The starting design was a 78-residue helical minibinder directed at a hemoglobin from Gammaproteobacteria.

Target sequence: MVRKLEPLCDKIGYARVEAVVHDFYQRLRADPELGPYFTGIPDKAAHEEKVIGYWWLAMGGRMQEPPFVDMIGAHQGLGITNRLLDRWLELFGATVDEHLEPELAAQWRQMATAVADKLRANVVRG

Starting binder sequence: GRERLNRLREILERLEEEYEETPPSDDIDAAIERIQEYLEEVREMIESGKSSEEEIGSYQLLIEVLLDFLQRLIAQRQ

Structure prediction before any mutation:
């Protein structure tokens, strides 16, 4: 019998991806330094659904209708600094650690680090 | 390790060429599905347990590139 490797999306499960993203955005909006960057989002639930889809796809998940998420364009001109990205990663890491087993949390933190590195290269003034 | 990375780079290059040469709309849904298949494959490479930390880092960057292609295809579909 050939065993298929279970992808990260299935190890975490869609429900936990939703819970982590929702919790993270609650923490994000409440953060004194990061919160102001997120006050202009008119439909919070729709925004969170797009972010959930982004992570699902990154975890090897499939979607019939993948969301449009313009990662670079959405962050241009906001004055984002390396320090703000480090704080974002810290907050994200705390969130995944509270929801997931250590091995799964570590994998998602690794993915979040890759996203932050992309943003450092493209939107942070050097 | 290196042979798997080279294969993925070749796939990315072919995808980029296909994107530039692909007629609008009638193949875009198929291209979106293909990118999701590549994302799944790259995730499996990370999770196989046979990859070094350096290789895993490269696969994570490839995932970001694949997601960027996916975003461009979605935008093109309108």
């Amino acid at each position: 019998m050939v065993r298929k490797l279970e992808p990260l999306c299935d190890k975490i499960g869609y429900a936990r991806v939703e819970a982590v993203v929702h919790d993270f955005y609650q923490r994000l909006r409440a953060d004194p330094e990061l919160g102001p960057y997120f006050t202009g989002i008119p439909d919070k639930a729709a925004h969170e659904e797009k972010v959930i889809g982004y992570w699902w796809l990154a975890m090897g998940g499939r979607m019939q209708e993948p969301p449009f998420v313009d990662m670079i364009g959405a962050h241009q001109g906001l004055g984002i600094t390396n320090r703000l990205l480090d704080r974002w990663l810290e907050l994200f890491g705390a969130t995944v650690d509270e929801h997931l087993e250590p091995e799964l949390a570590a994998q998602w933190r690794q993915m979040a680090t890759a996203v932050a590195d992309k943003l450092r290269a493209n939107v942070v003034r050097g | 390790g290196r042979e798997r990375l080279n294969r993925l780079r070749e796939i990315l290059e072919r995808l980029e060429e296909e994107y530039e040469e692909t007629p609008p709309s009638d193949d875009i849904d198929a291209a979106i599905e293909r990118i999701q298949e590549y994302l799944e494959e790259v995730r499996e490479m990370i999770e196989s347990g046979k990859s070094s930390e350096e290789e895993i880092g490269s696969y994570q960057l490839l995932i970001e590139v694949l997601l960027d292609f996916l975003q461009r295809l979605i935008a093109q579909r309108q």

All structures and binding outcomes described here were computed, and none was measured experimentally.

The binder met the target with its second and third helices. On helix 2, Glu33 and Glu40 formed salt bridges with target Arg62. Arg43 lay against target Leu8, Met59, Gly60 and Met111 and hydrogen-bonded to the backbone of Ala58, while Glu47 reached the target's N-terminal segment. On helix 3, Glu64 and Asp68 paired with target Lys118, Leu67 rested on target Tyr54 and Ala58, and Gln71, Ile74 and Ala75 gathered around Phe68 in a target loop. Each round began from the best design so far, called the baseline.

## Round 1

Changing binder Glu47 to Asp, Ser48 to Phe and Glu64 to Asp gave a design that ranked worse than the start. It could not be placed reliably, so only the original contacts offered clues. Glu47 had hydrogen-bonded to the backbone of target Leu8, Glu64 had engaged target Tyr54 and Lys118, and Ser48 had merely grazed target Leu5. Aspartate keeps the charge of glutamate but is one methylene shorter, so lost reach was a possible cause, as was the added bulk of Phe48.

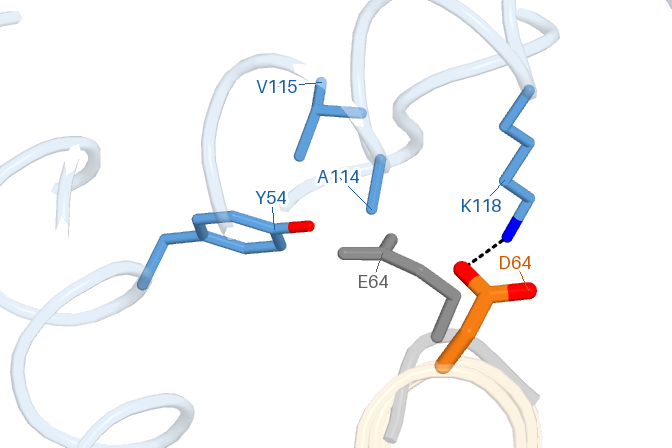
Glu64 to Asp near target Tyr54, Val115 and Lys118, with the old side chain gray, the new one orange and target residues blue. Each close-up shows one of several predicted models, with close polar atoms joined by dashes; a bond that most other predictions lack is treated as absent in the text.

## Round 2

With Glu47 to Ser alone, the binder was predicted to bind worse, and its position on the target was uncertain. Besides its hydrogen bond, the glutamate had lain along target Leu5, Pro7 and Leu8. In this background, a much shorter serine may have been unable to replace those contacts.

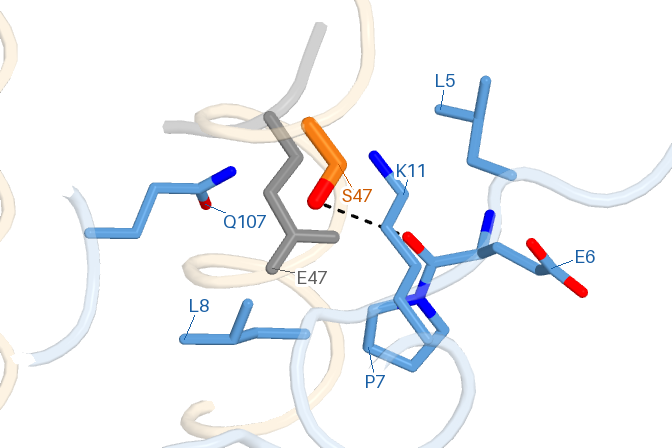
Glu47 to Ser beside target Leu5, Pro7, Leu8 and Lys11.

## Round 3

Arg43 to Glu, Glu47 to Asp and Ala75 to Phe together left the ranking about level, and the starting design remained the baseline. The binder adopted a different pose, in which none of the three new residues kept a consistent contact with the target. The similar ranking therefore said little about whether these side chains suited the original site.

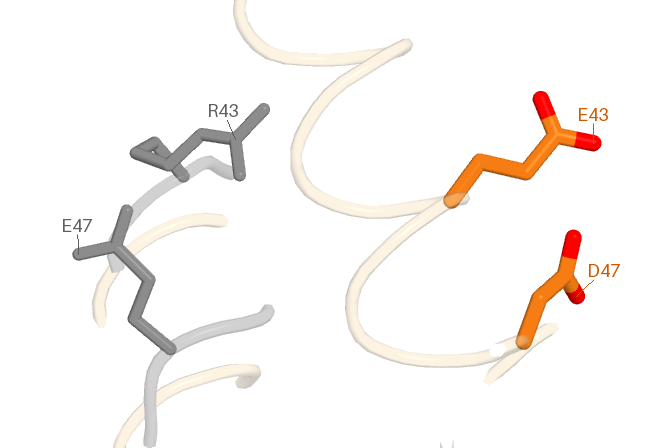
Arg43 to Glu and Glu47 to Asp, with the old binder overlaid on the new pose and no target residue near enough to be drawn.

## Round 4

The single edit Arg43 to Asn made the design more likely to bind, by the model, and it became the baseline. Asparagine kept the hydrogen bond to the backbone of target Ala58 and the contacts with Met59 and Gly60, while exchanging Leu8 and Met111 for Pro7. Elsewhere, binder Glu37, Glu44 and Leu70 gained contacts with target Arg62, Pro7 and Leu57, respectively, although Glu47 lost its hold on Pro7 and Leu8. A compact amide may have satisfied the same backbone while letting both helices settle more closely.

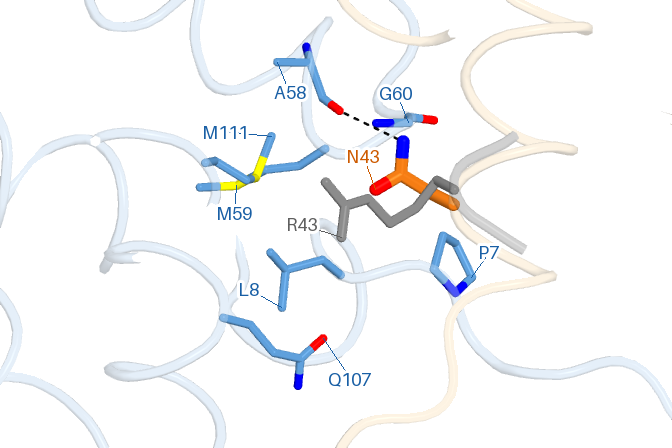
Arg43 to Asn among target Pro7, Leu8, Ala58, Met59 and Gly60.

## Round 5

A variant carrying Leu39 to Tyr, Asn43 to Gln and Glu47 to Phe was expected to be a far weaker binder than the baseline. No dependable complex emerged. All three edits added bulk: Leu39 had sat just at the edge of target Leu57 and Gly60, Asn43 against the backbone of Ala58, and Glu47 against Leu5. Crowding along helix 2 was plausible, but no single edit could be blamed.

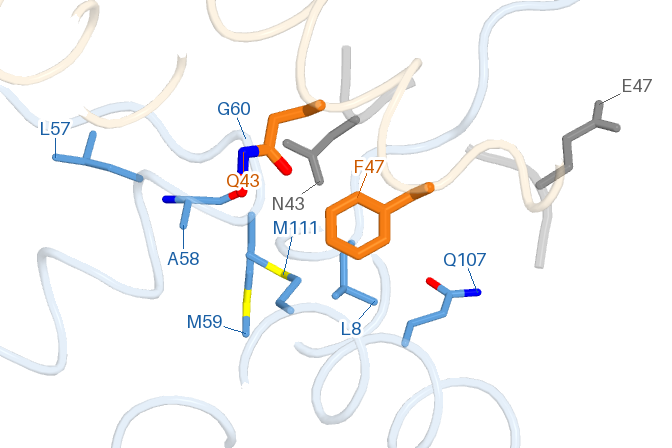
Asn43 to Gln and Glu47 to Phe, with target Leu8, Ala58, Met59, Gly60 and Gln107.

## Round 6

Glu40 to Ile, Ile63 to Met and Leu70 to Tyr ranked far worse in combination. The model found no convincing placement for this variant. Isoleucine could not reproduce the salt bridge from Glu40 to target Arg62, and the other edits altered aliphatic contacts with target Ala58 and Leu57. The lost charge, a poor fit of the longer side chains, or both may have been responsible.

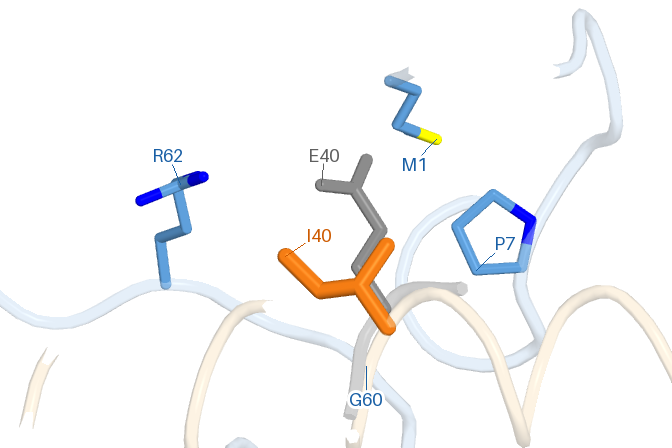
Glu40 to Ile near target Pro7, Gly60 and Arg62.

## Round 7

Leu39 to Glu, made alone, left the design much less likely to bind, by the model. The leucine had only brushed target Leu57 and Gly60, yet the variant had no well-defined pose, so direct contacts hardly explained the size of the effect. A carboxylate may have been costly to bury beside this nonpolar patch, or the leucine may have supported the binder's own fold.

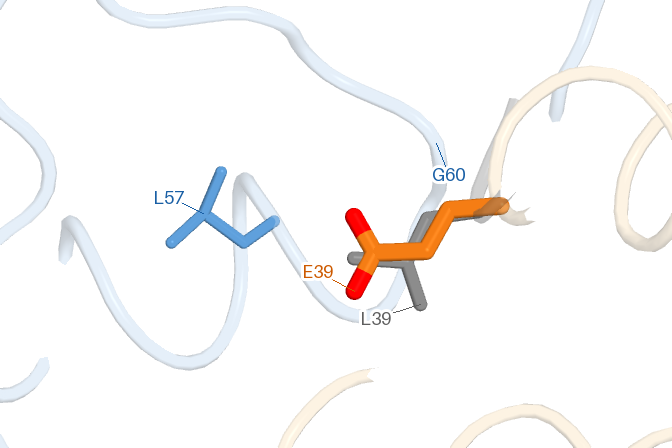
Leu39 to Glu opposite target Leu57 and Gly60.

## Round 8

The edits Gln60 to Leu, Gln71 to Phe and Ala75 to Glu produced a design predicted to bind far worse. Its placement was unresolved. In the baseline, Gln60 touched target Met111, Gln71 hydrogen-bonded to the backbone of target Pro67 and Val69, and Ala75 lay against Phe68. The variant gave up two amides and put an acid at a position facing an aromatic ring, and these effects could not be separated.

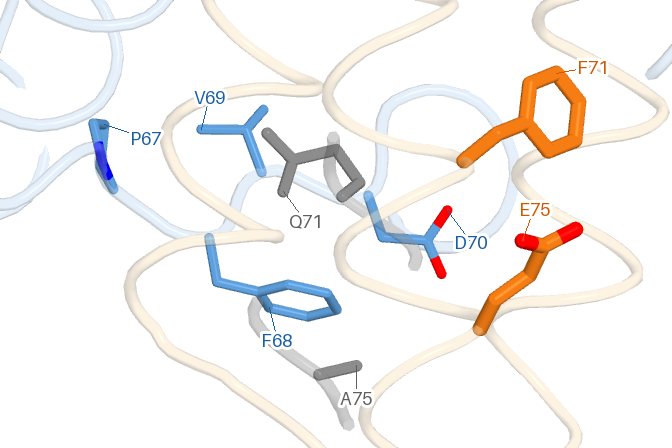
Gln71 to Phe and Ala75 to Glu, with the variant superimposed on the earlier design's pose beside target Pro67, Phe68, Val69 and Asp70.

## Round 9

Combining Arg4 to Tyr, Glu40 to Arg and Leu67 to Glu gave a far worse ranking. Arg40 formed a salt bridge with target Asp10 in place of the former one with Arg62, and Tyr4 made no lasting contact. Glu67 hydrogen-bonded to target Tyr54 but lacked the leucine's contacts with Leu57 and Ala58, and binder Ile63 and Leu70 also came away from that patch. Placing a charge on this hydrophobic surface probably cost more than the new polar pairings returned, although that edit was not tested alone.

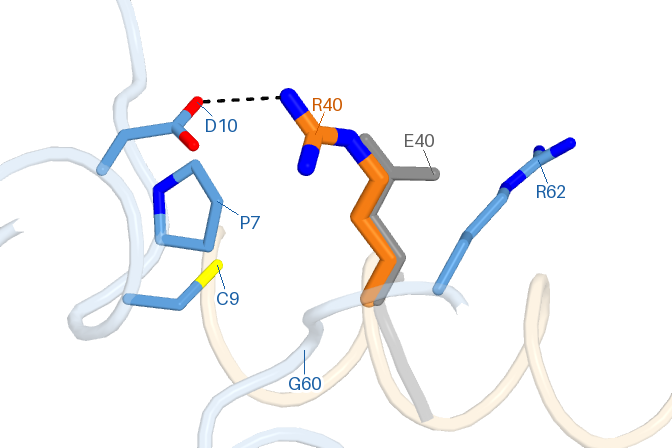
Glu40 to Arg with target Pro7, Asp10, Gly60 and Arg62.

## Round 10

A variant carrying Glu44 to Arg, Glu47 to Ala and Gln71 to Phe was expected to be a stronger binder, and all three edits were carried forward. Arg44 stayed against target Pro7 and added a hydrogen bond to the backbone of Leu5, while Ala47 only skimmed the target. Phe71 gave up the glutamine's hydrogen bonds but kept target Phe68 and Val69 and reached Tyr54, an aromatic setting well suited to a phenyl ring. Since Phe71 had also been present in round 8, that loss likely depended on the accompanying residues.

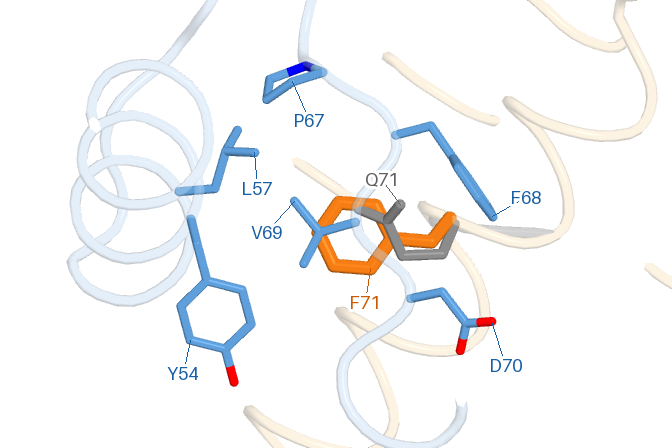
Gln71 to Phe among target Tyr54, Leu57, Phe68 and Val69.

## Round 11

After Glu37 to Arg, Arg44 to Lys and Leu67 to Val, the design was predicted to bind worse than the new baseline. Arg37 scarcely reached target Arg62, consistent with repulsion between like charges. Lys44 lacked the hydrogen bond to target Leu5, and the smaller Val67 no longer touched Leu57. Binder Gln36 also lost target Leu57 and Met63. New contacts with target Leu8 and Gln107 apparently did not compensate.

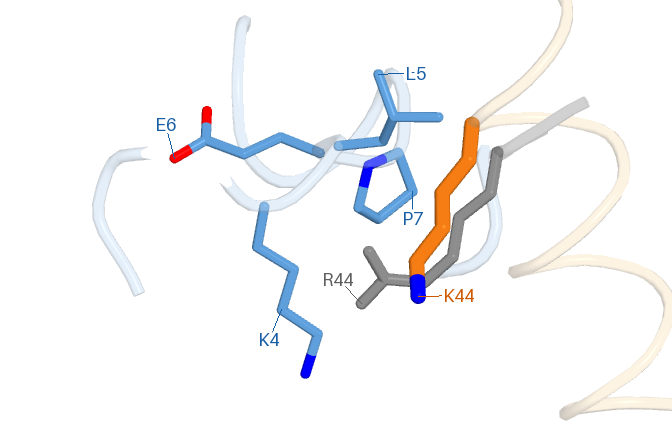
Arg44 to Lys alongside target Lys4, Leu5, Glu6 and Pro7.

## Round 12

Glu40 to Tyr ranked about the same as the baseline and was not kept. The tyrosine lay on target Pro7, replacing a contact with Gly60 and the salt bridge with Arg62. Binder Ile74 gained target Pro67, while Arg44 lost its hydrogen bond to Leu5. Aromatic rings often sit well against proline, and here the gains and losses may have roughly cancelled.

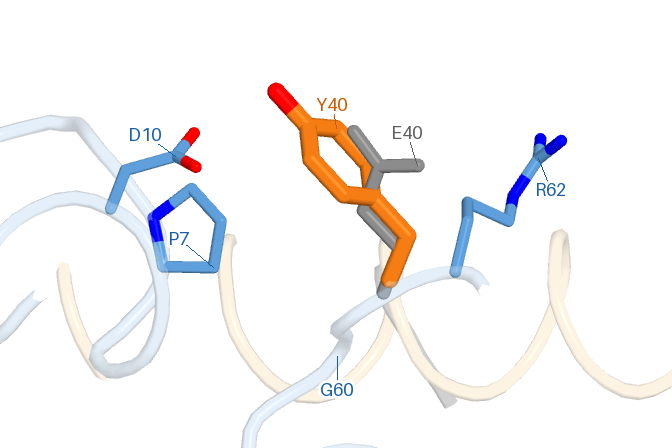
Glu40 to Tyr near target Pro7, Asp10, Gly60 and Arg62.

## Round 13

Ala47 to Ser, Ser52 to Thr and Ala75 to Arg yielded a design more likely to bind, by the model, which became the baseline. Ser47 hydrogen-bonded to the backbone of target Glu6, nestled against Leu8 and Lys11, and bonded to Lys11 through its own backbone. Nearby, binder Asn43 gained a main-chain hydrogen bond with target Leu8, and the backbone of Ile46 gained one with Gln107. Arg75 touched target Phe68 as alanine had, Thr52 made no stable contact, and binder Gln36 and Glu37 lost some of theirs.

The new polar network was the most evident explanation, although no edit was isolated. Serine at position 47 had ranked worse in round 2, so its value probably depended on other changes, perhaps the shorter residue at position 43.

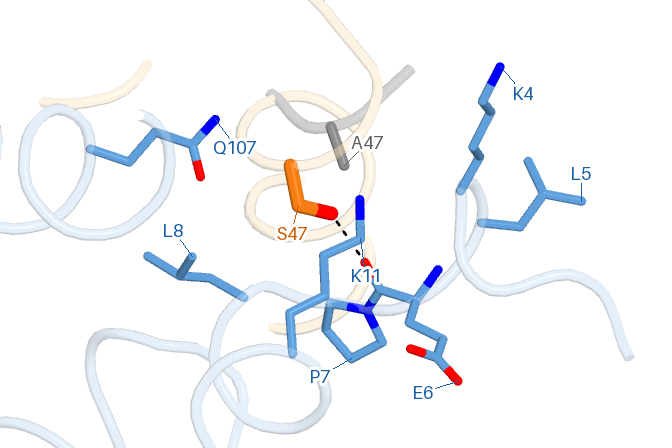
Ala47 to Ser beside target Glu6, Leu8, Lys11 and Gln107.

## Round 14

The combination of Glu40 to Tyr, Arg44 to Gln and Ile56 to Leu ranked worse. Tyr40 hydrogen-bonded to target Asp10 and Gln44 to the backbone of Leu5, but the salt bridge from position 40 to Arg62 was gone, and Leu56 had only a marginal hold on target Gln110. The backbone bonds from binder Asn43 and Ile46 to target Leu8 and Gln107 also disappeared, and may have mattered more than the bonds gained.

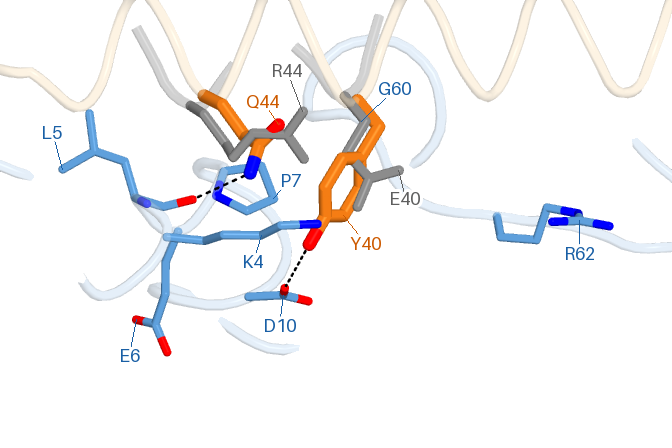
Arg44 to Gln and Glu40 to Tyr, with target Leu5, Pro7, Asp10 and Arg62.

## Round 15

Made alone on this baseline, Glu40 to Tyr was expected to give a weaker binder. Tyrosine kept the contact with target Pro7 but not the salt bridge with Arg62. The backbone bonds to target Leu8 and Gln107 were again lost, although binder Gln36 and Ile63 recovered earlier contacts. The same edit had been neutral in round 12, before those backbone bonds had formed, which suggested that Glu40 helped hold helix 2 in the position they required.

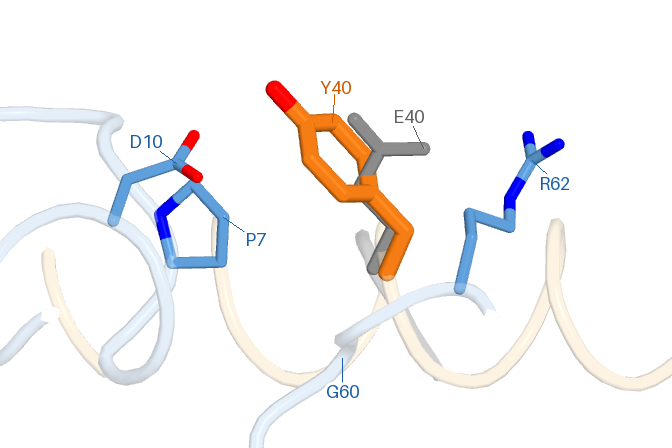
Glu40 to Tyr facing target Pro7, Asp10, Gly60 and Arg62.

## Round 16

With Ile11 to Glu, Arg44 to Gln and Ile74 to Val, the design was less likely to bind, by the model. Gln44 no longer touched target Glu6, and the shorter Val74 kept Phe68 but lost Pro66. Once more, the backbone bonds to target Leu8 and Gln107 gave way as binder Gln36 and Ile63 regained contacts. Position 11, on helix 1, had no regular target contact, so any effect there was presumably indirect.

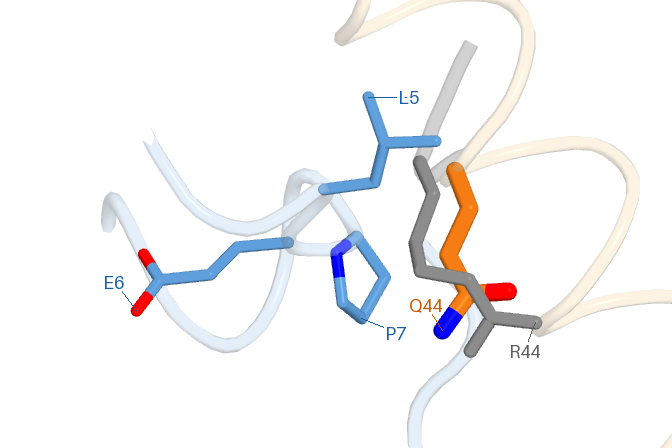
Arg44 to Gln next to target Leu5, Glu6 and Pro7.

## The final design

The best design was that of round 13, which ranked far better than the start and had a confidently predicted interface. Its net edits were Arg43 to Asn, Glu44 to Arg, Glu47 to Ser, Ser52 to Thr, Gln71 to Phe and Ala75 to Arg.

Final binder sequence: GRERLNRLREILERLEEEYEETPPSDDIDAAIERIQEYLEEVNRMISSGKSTEEEIGSYQLLIEVLLDFLFRLIRQRQ

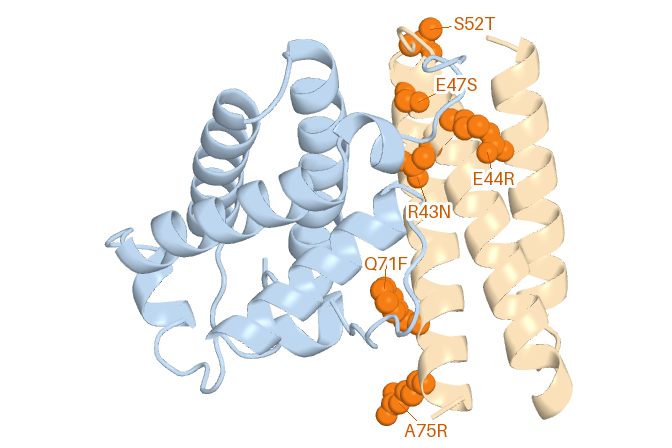
The whole final complex, with the target pale blue, the binder pale orange and side chains that differ from the start as orange spheres.

On binder helix 2, the predictions favored small polar residues close to the target backbone. Asn43, the only edit shown to improve the ranking alone, linked target Leu8 and Ala58. In its company, Ser47 engaged target Glu6 and Lys11, and Arg44 lay along Leu5 to Pro7. On helix 3, they favored a hydrophobic face of Leu67, Leu70, Phe71 and Ile74 over target Tyr54, Leu57, Ala58, Pro66, Phe68 and Val69. Acidic residues completed the modelled interface, with Glu33 and Glu40 at target Arg62 and Asp68 at target Lys118.

The predictions disfavored an acid in place of binder Leu39 and, once the backbone network had formed, tyrosine in place of Glu40. Less certainly, because the edits came in groups, they also disfavored added bulk at positions 43 and 47, lysine or glutamine for Arg44, a charged or smaller residue at 67, and a shorter one at 74.